# Reshaping a nanobody against a FeoA-like domain

The starting design was a 114-residue nanobody that sat against the strands and neighbouring loops of a bacterial ferrous iron transporter FeoA-like domain-containing protein. Every structure here was predicted, and the verdicts on binding came from computed assessments of those interfaces rather than from measurements.

Target: MKKSNITAEKQLLLKKLSMANSGDEGRIVSVHGDNRFLSRITSMGLTIGSAINVIQNENKRPILVHARDTMIAINRKECEKILLEVMEK

Starting nanobody: DVQLQESGGGLVQAGGSLRLSCAASGSSYNLQLKGWWRQAPGKEREFVARIFTNGSTALADSVKGRFTISIDSAENTLALQMNRLKPEDTAVYYCFAVSWDLYWGQGTQVTVSS

Numbering runs sequentially along each chain, without an antibody scheme, and all substitutions were in the nanobody.

In CDR1, Gln32 lay against target Ile48 and Leu33 against target Val29. In CDR2, Phe52 covered target Arg27, Val29, Gly49 and Glu85, while Arg50 formed a salt bridge with that glutamate. Trp100 of CDR3 rested among target Ser30, His32, Lys81, Ile82 and Leu83, and framework Phe47 met target Leu12 and Met87.

## Trial 1: threonine in place of Gln32, aspartate in place of Ser99

Threonine at 32 and aspartate at 99 were predicted to improve binding. Thr32 kept the contact with target Ile48 and added a hydrogen bond to the backbone of target Val29, while Asp99 preserved the backbone bond to target Ser30. The new bond was a plausible contributor, though neither substitution was tested alone. Both were carried forward.

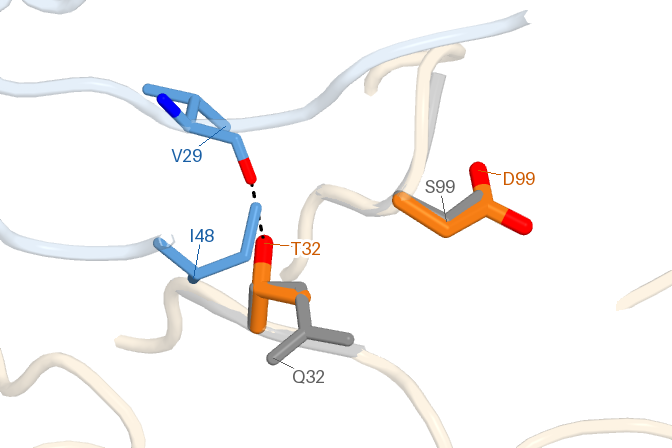
Thr32 and Asp99 with target Val29 and Ile48, showing old side chains in gray, new ones in orange and target residues in blue. Dashes in these pictures mark polar contacts in a single prediction; the text counts only contacts that most of the models share.

## Trial 2: leucine in place of Trp100

With leucine at 100, predicted binding fell sharply below the best design so far. The indole had spread across target Lys16, Ser30, His32 and Lys81 through Leu83, and the variant could not be placed confidently. A short, branched side chain may have covered too little of that surface.

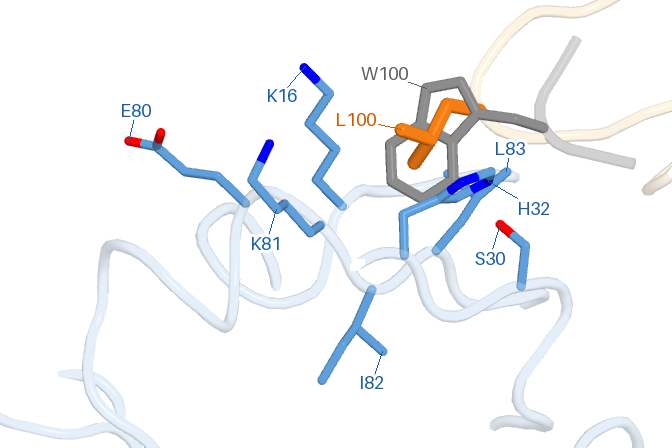
Leucine replacing Trp100, with target Lys16, His32, Lys81 and Leu83.

## Trial 3: phenylalanine in place of Asn54

The Phe54 variant was expected to bind less well, and its pose was uncertain. Asn54 in CDR2 had hydrogen-bonded to the backbone of target Gly49. A rigid, nonpolar ring may have been awkward beside that polar loop backbone.

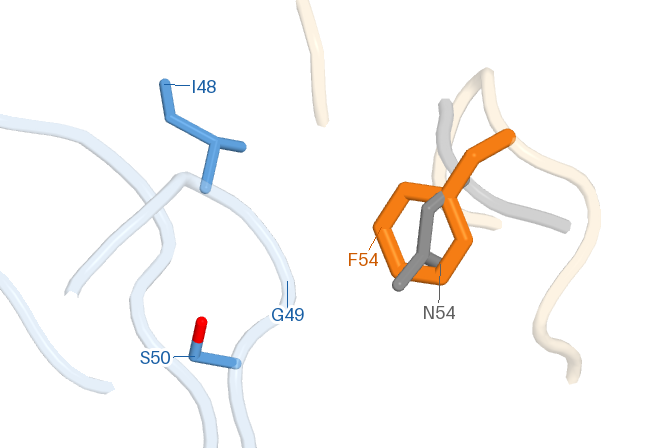
Phenylalanine replacing Asn54, with target Ile48, Gly49 and Ser50.

## Trial 4: methionine, glutamate, phenylalanine and leucine in place of Leu33, Ser56, Trp100 and Asp101

Met33, Glu56, Phe100 and Leu101 together were predicted to impair binding. Leu33 had met target Val29, Ser56 had grazed target Arg27, and Trp100 had filled its broad patch, whereas Asp101 had no consistent partner. With no reliable pose, the loss could not be assigned.

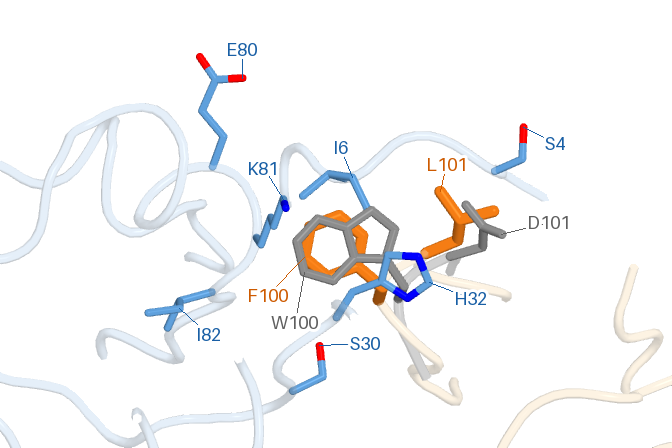
Phe100 and Leu101, with target Ser4, Ile6, His32 and Lys81.

## Trial 5: isoleucine in place of Phe52

Modelled binding deteriorated with isoleucine at 52. The nanobody shifted, and the new side chain kept target Arg27 but lost target Val29, Gly49 and Glu85. Hydrophobicity alone seemed insufficient where a flat ring had spanned neighbouring strands.

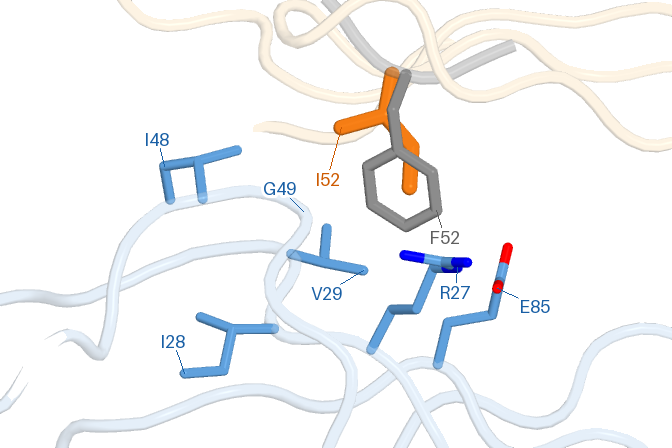
Isoleucine replacing Phe52, with target Arg27, Val29, Gly49 and Glu85.

## Trial 6: isoleucine in place of Thr32

The Ile32 variant was predicted to bind much worse, and no convincing pose emerged. Isoleucine shares threonine's branching but lacks its hydroxyl, so it probably put nonpolar bulk where Thr32 had bonded to the backbone of target Val29.

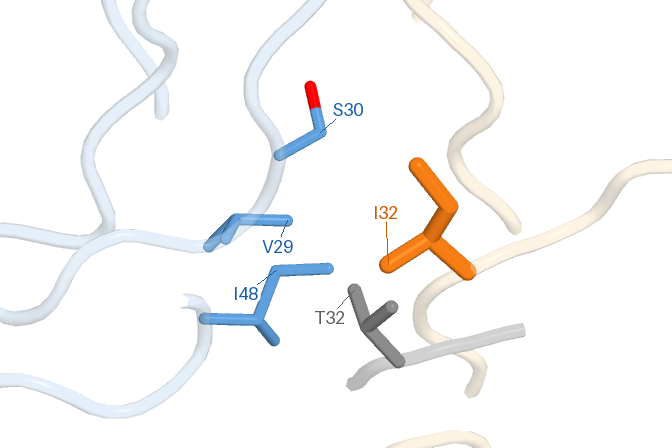
Isoleucine replacing Thr32, with target Val29, Ser30 and Ile48.

## Trial 7: leucine in place of Phe52, aspartate in place of Asn54

Leu52 and Asp54 were expected to weaken binding greatly, and the docking was uncertain. The pair removed both the ring over target Val29 and the amide bonded to target Gly49. Aspartate cannot normally donate a hydrogen bond, but either substitution could have been responsible.

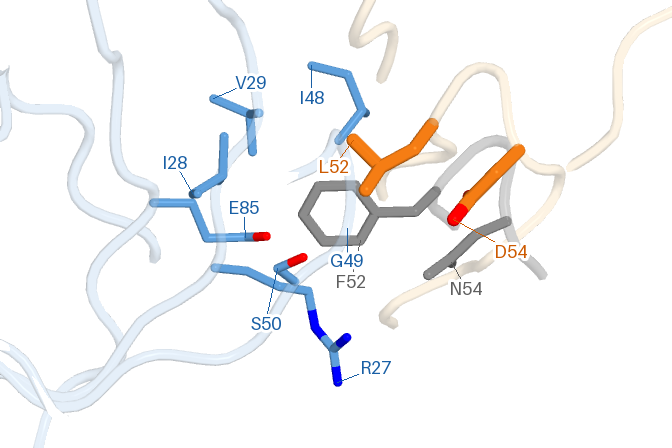
Leu52 and Asp54, with target Arg27, Val29, Gly49 and Glu85.

## Trial 8: serine in place of Phe52

With serine at 52, computed binding dropped steeply and the pose became unreliable. So small a side chain presumably left the surface between target Arg27, Val29 and Gly49 uncovered.

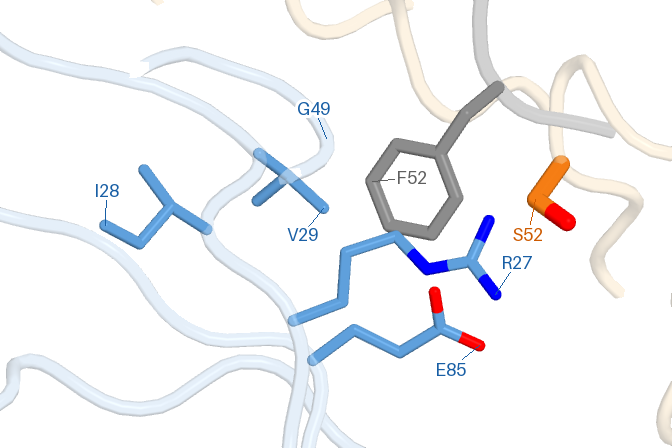
Serine replacing Phe52, with target Arg27, Val29, Gly49 and Glu85.

## Trial 9: histidine in place of Arg50

The His50 variant was expected to bind far worse and had no trustworthy placement. Arg50 had paired with target Glu85 despite lying near the like-charged target Arg27. Histidine, shorter and mostly neutral, was unlikely to preserve that salt bridge.

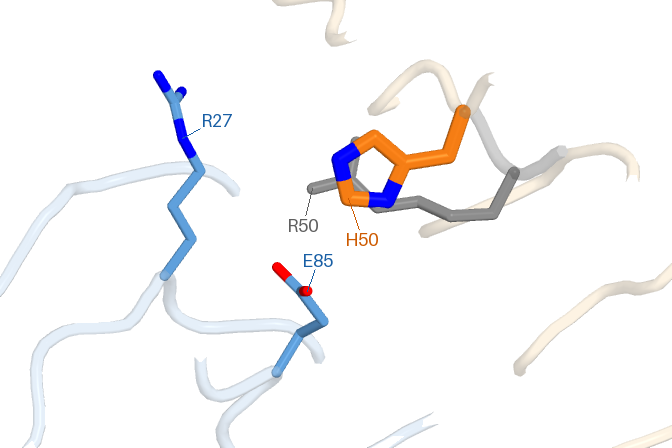
Histidine replacing Arg50, with target Arg27 and Glu85.

## Trial 10: glutamine in place of Trp100

Glutamine at 100 was predicted to impair binding severely, and the model could not settle on a pose. Its polar amide was likely a poor replacement for the indole against target Ile82, Leu83 and the hydrocarbon stems of the nearby lysines.

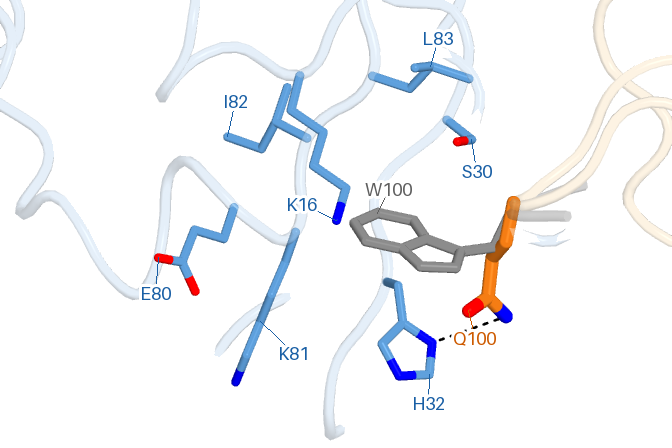
Glutamine replacing Trp100, with target Lys16, His32, Ile82 and Leu83.

## Trial 11: glycine in place of Val98, proline in place of Asp99

Predicted binding declined sharply with Gly98 and Pro99, and confidence in the pose was lost. Glycine removed the side chain that had met target Leu14 and Val29. Proline, lacking a backbone NH, may have disrupted the bond to target Ser30, and either could have reshaped CDR3.

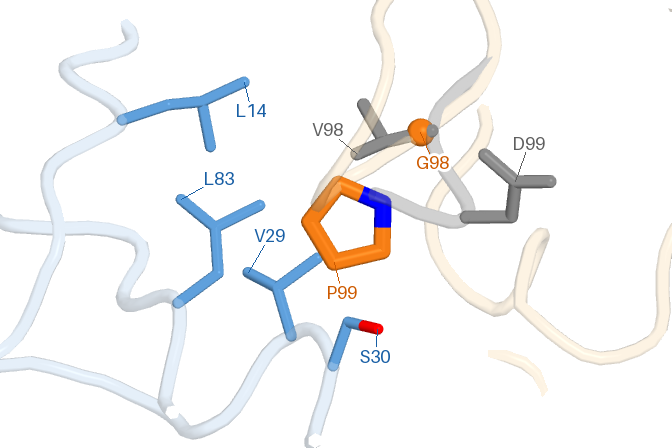
Gly98 and Pro99 overlaid on the earlier pose, with target Leu14, Val29 and Ser30.

## Trial 12: histidine, aspartate, proline and glutamate in place of Asn54, Phe96, Val98 and Leu102

The variant with His54, Asp96, Pro98 and Glu102 was predicted to bind much worse, without a dependable pose. Phe96 had rested on target Leu12, Val98 on target Leu14 and Val29, and Leu102 at the edge of that patch. New charges there may have been costly, as may the proline or the change beside target Gly49.

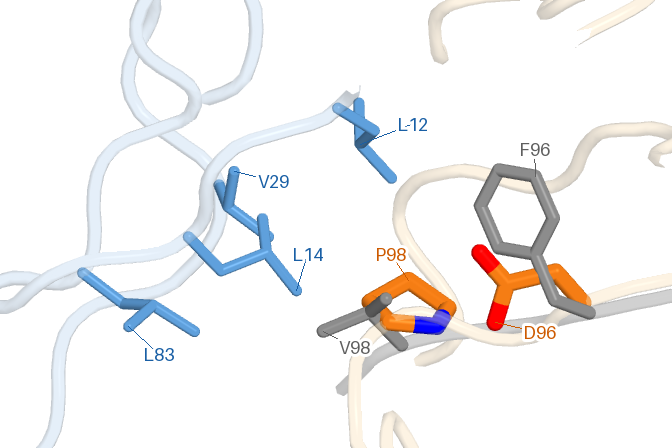
Pro98 and Asp96 overlaid on the earlier pose, with target Leu12, Leu14 and Val29.

## Trial 13: glutamine in place of Leu102

Glutamine at 102 was expected to improve binding greatly. Where leucine had only brushed target Leu14, glutamine settled against it, and framework Phe47 regained contact with target Met87. Its unbranched stem may have allowed a closer fit, though these modest changes hardly explained so large a gain. This became the best design so far.

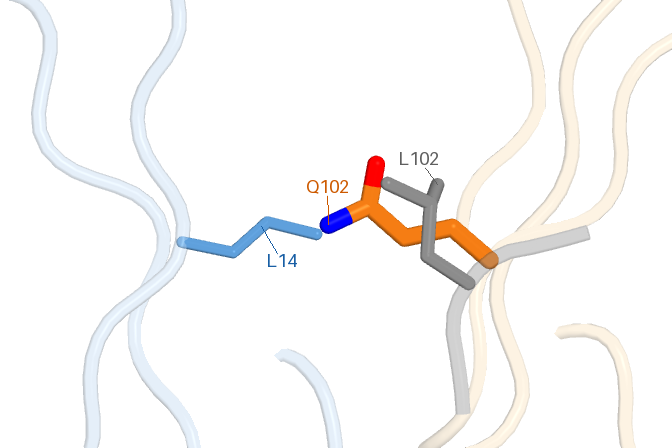
Glutamine replacing Leu102, with target Leu14.

## Trial 14: leucine in place of Phe52, phenylalanine in place of Trp100

With Leu52 and Phe100, modelled binding fell far below the best design so far. Phe100 kept tryptophan's partners, and Asp99 gained hydrogen bonds to target Ser30 and His32. However, Leu52 merely skimmed target Gly49, Asn54 lost its bond there, and Phe47 left target Met87. The contacts pointed toward CDR2, without proving it.

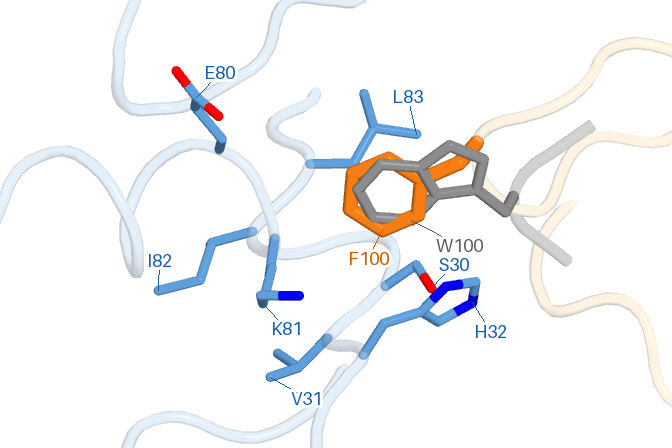
Phenylalanine replacing Trp100, with target Ser30, His32, Lys81 and Leu83.

## Trial 15: leucine in place of Ala58

The Leu58 variant was expected to bind less well. This CDR2 side chain now pressed against target Met87, but Phe47 lost that same partner and Ser56 lost a hydrogen bond to target Arg27. Although Phe52 picked up target Ile28, the added bulk seemed to displace useful contacts.

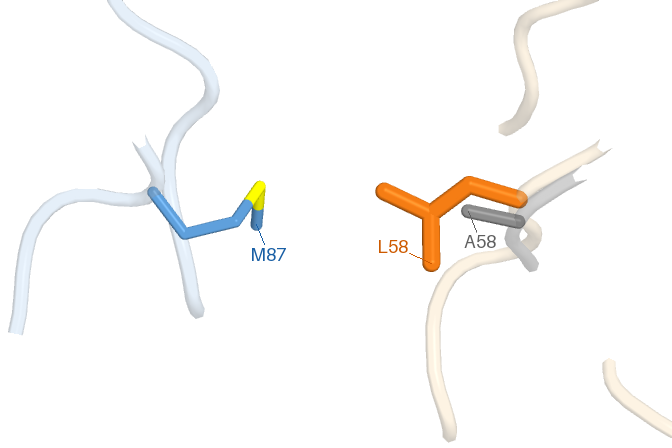
Leucine replacing Ala58, with target Met87.

## Trial 16: methionine, isoleucine, glutamine and threonine in place of Leu33, Thr53, Ser56 and Val98

Met33, Ile53, Gln56 and Thr98 together were predicted to improve binding. Met33 reached target Leu14 as well as Val29, while Thr98 touched both more lightly than valine had, and Ile53 stayed marginal. Gln56 bonded to the backbone of target Gly49, replacing serine's bond to target Arg27, and Asn54 switched to the backbone of target Ile48.

Phe52 also gained target Ile48 and Phe96 gained target Leu14, though Arg50 lost some packing. No single substitution could be credited, and all four were carried forward.

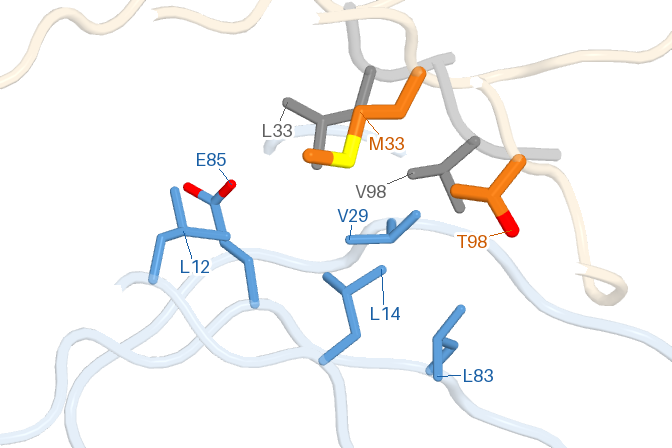
Met33 and Thr98, with target Leu12, Leu14, Val29 and Leu83.

## Trial 17: valine in place of Phe96, isoleucine in place of Gln102

Computed binding deteriorated greatly with Val96 and Ile102. Isoleucine lay against target Leu14 and Leu83, but valine scarcely reached Leu14, and Trp100 lost target Lys16, Lys81 and Ile82. Repacking the base of CDR3 may have drawn its tip away.

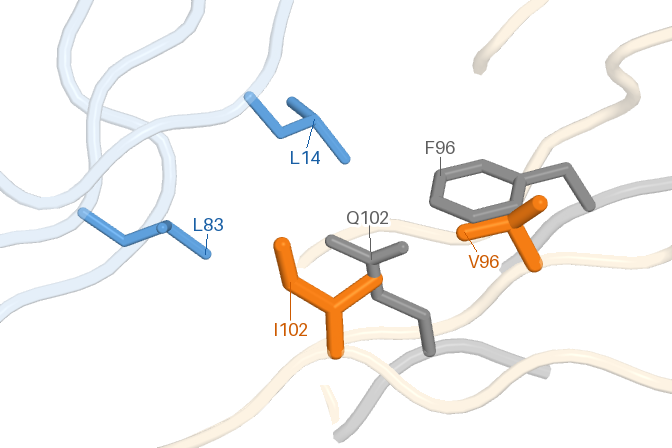
Ile102 and Val96, with target Leu14 and Leu83.

## Trial 18: asparagine in place of Phe52, phenylalanine in place of Trp100

The variant with Asn52 and Phe100 was predicted to bind far worse. Phe100 retained much of its patch, trading target Lys16 and Glu80 for Ser30, whereas Asn52 made no lasting contact. The missing ring at 52 was the likelier cause, given the earlier single substitutions there.

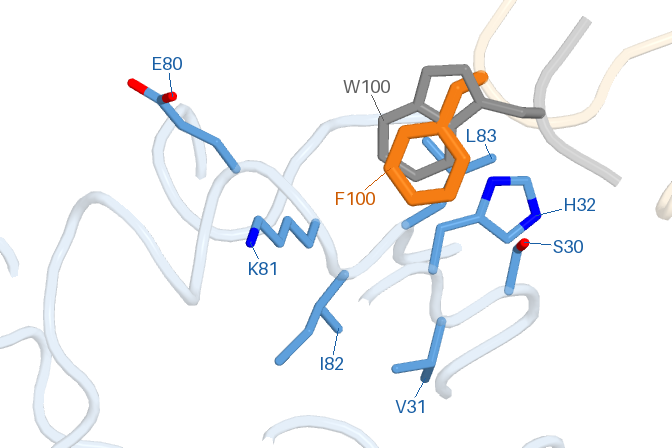
Phenylalanine replacing Trp100, with target His32, Glu80, Lys81 and Leu83.

## Trial 19: lysine in place of Asn54, methionine in place of Trp100

Lys54 and Met100 were expected to make little difference to binding. Lysine gave up the bond to target Ile48, and methionine kept only target Lys16, His32 and Lys81. Asp99 gained contacts with target Ser30 and His32, which may have compensated, but the contacts did not fully explain this tolerance. The pair was not kept.

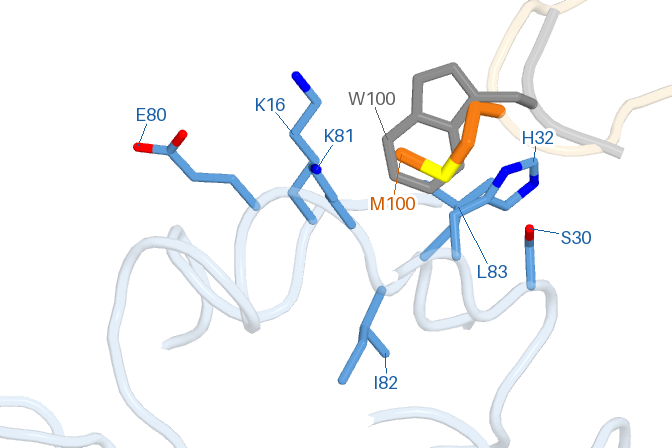
Methionine replacing Trp100, with target Lys16, His32 and Lys81.

## The final design

The best design overall came from trial 16 and carried Thr32, Met33, Ile53, Gln56, Thr98, Asp99 and Gln102. It had a confidently modelled interface and was predicted to bind far better than the start.

Final nanobody: DVQLQESGGGLVQAGGSLRLSCAASGSSYNLTMKGWWRQAPGKEREFVARIFINGQTALADSVKGRFTISIDSAENTLALQMNRLKPEDTAVYYCFATDWDQYWGQGTQVTVSS

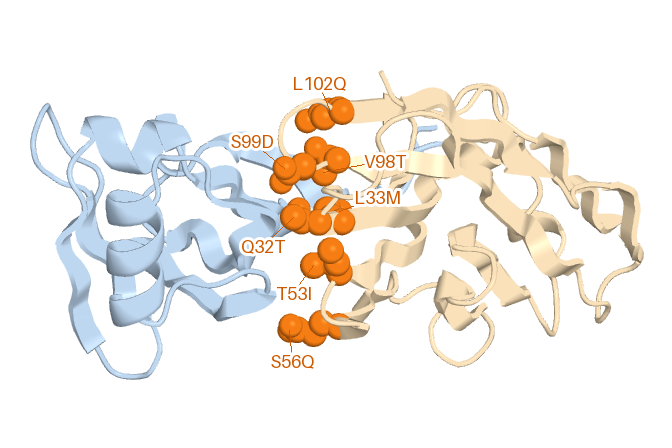
The final complex, with the target pale blue, the nanobody pale orange and the side chains changed from the start as orange spheres.

## What this target wants from a binder

The predictions favored an aromatic ring at binder position 52, over target Arg27, Val29 and Gly49; every design without it fared worse. They also favored Arg50 paired with target Glu85, and a small hydrogen-bonding residue, threonine, at 32 beside the backbone of target Val29.

At binder position 100, tryptophan was the best-supported choice for the patch around target His32 and Lys81. Leucine and glutamine did poorly, although long, flexible methionine was tolerated alongside Lys54. Asn54 and Gln56 suited the backbone of target Ile48 and Gly49, but the bond from 54 appeared dispensable in that same variant.

Around target Leu14, the models preferred glutamine to leucine at 102, with Met33 and Phe96 supplying nonpolar cover in the best design. They argued against isoleucine at 32, phenylalanine at 54 and leucine at 58 and, less certainly because these came in combinations, against glycine or proline at 98 and 99 or acidic residues at 96 and 102.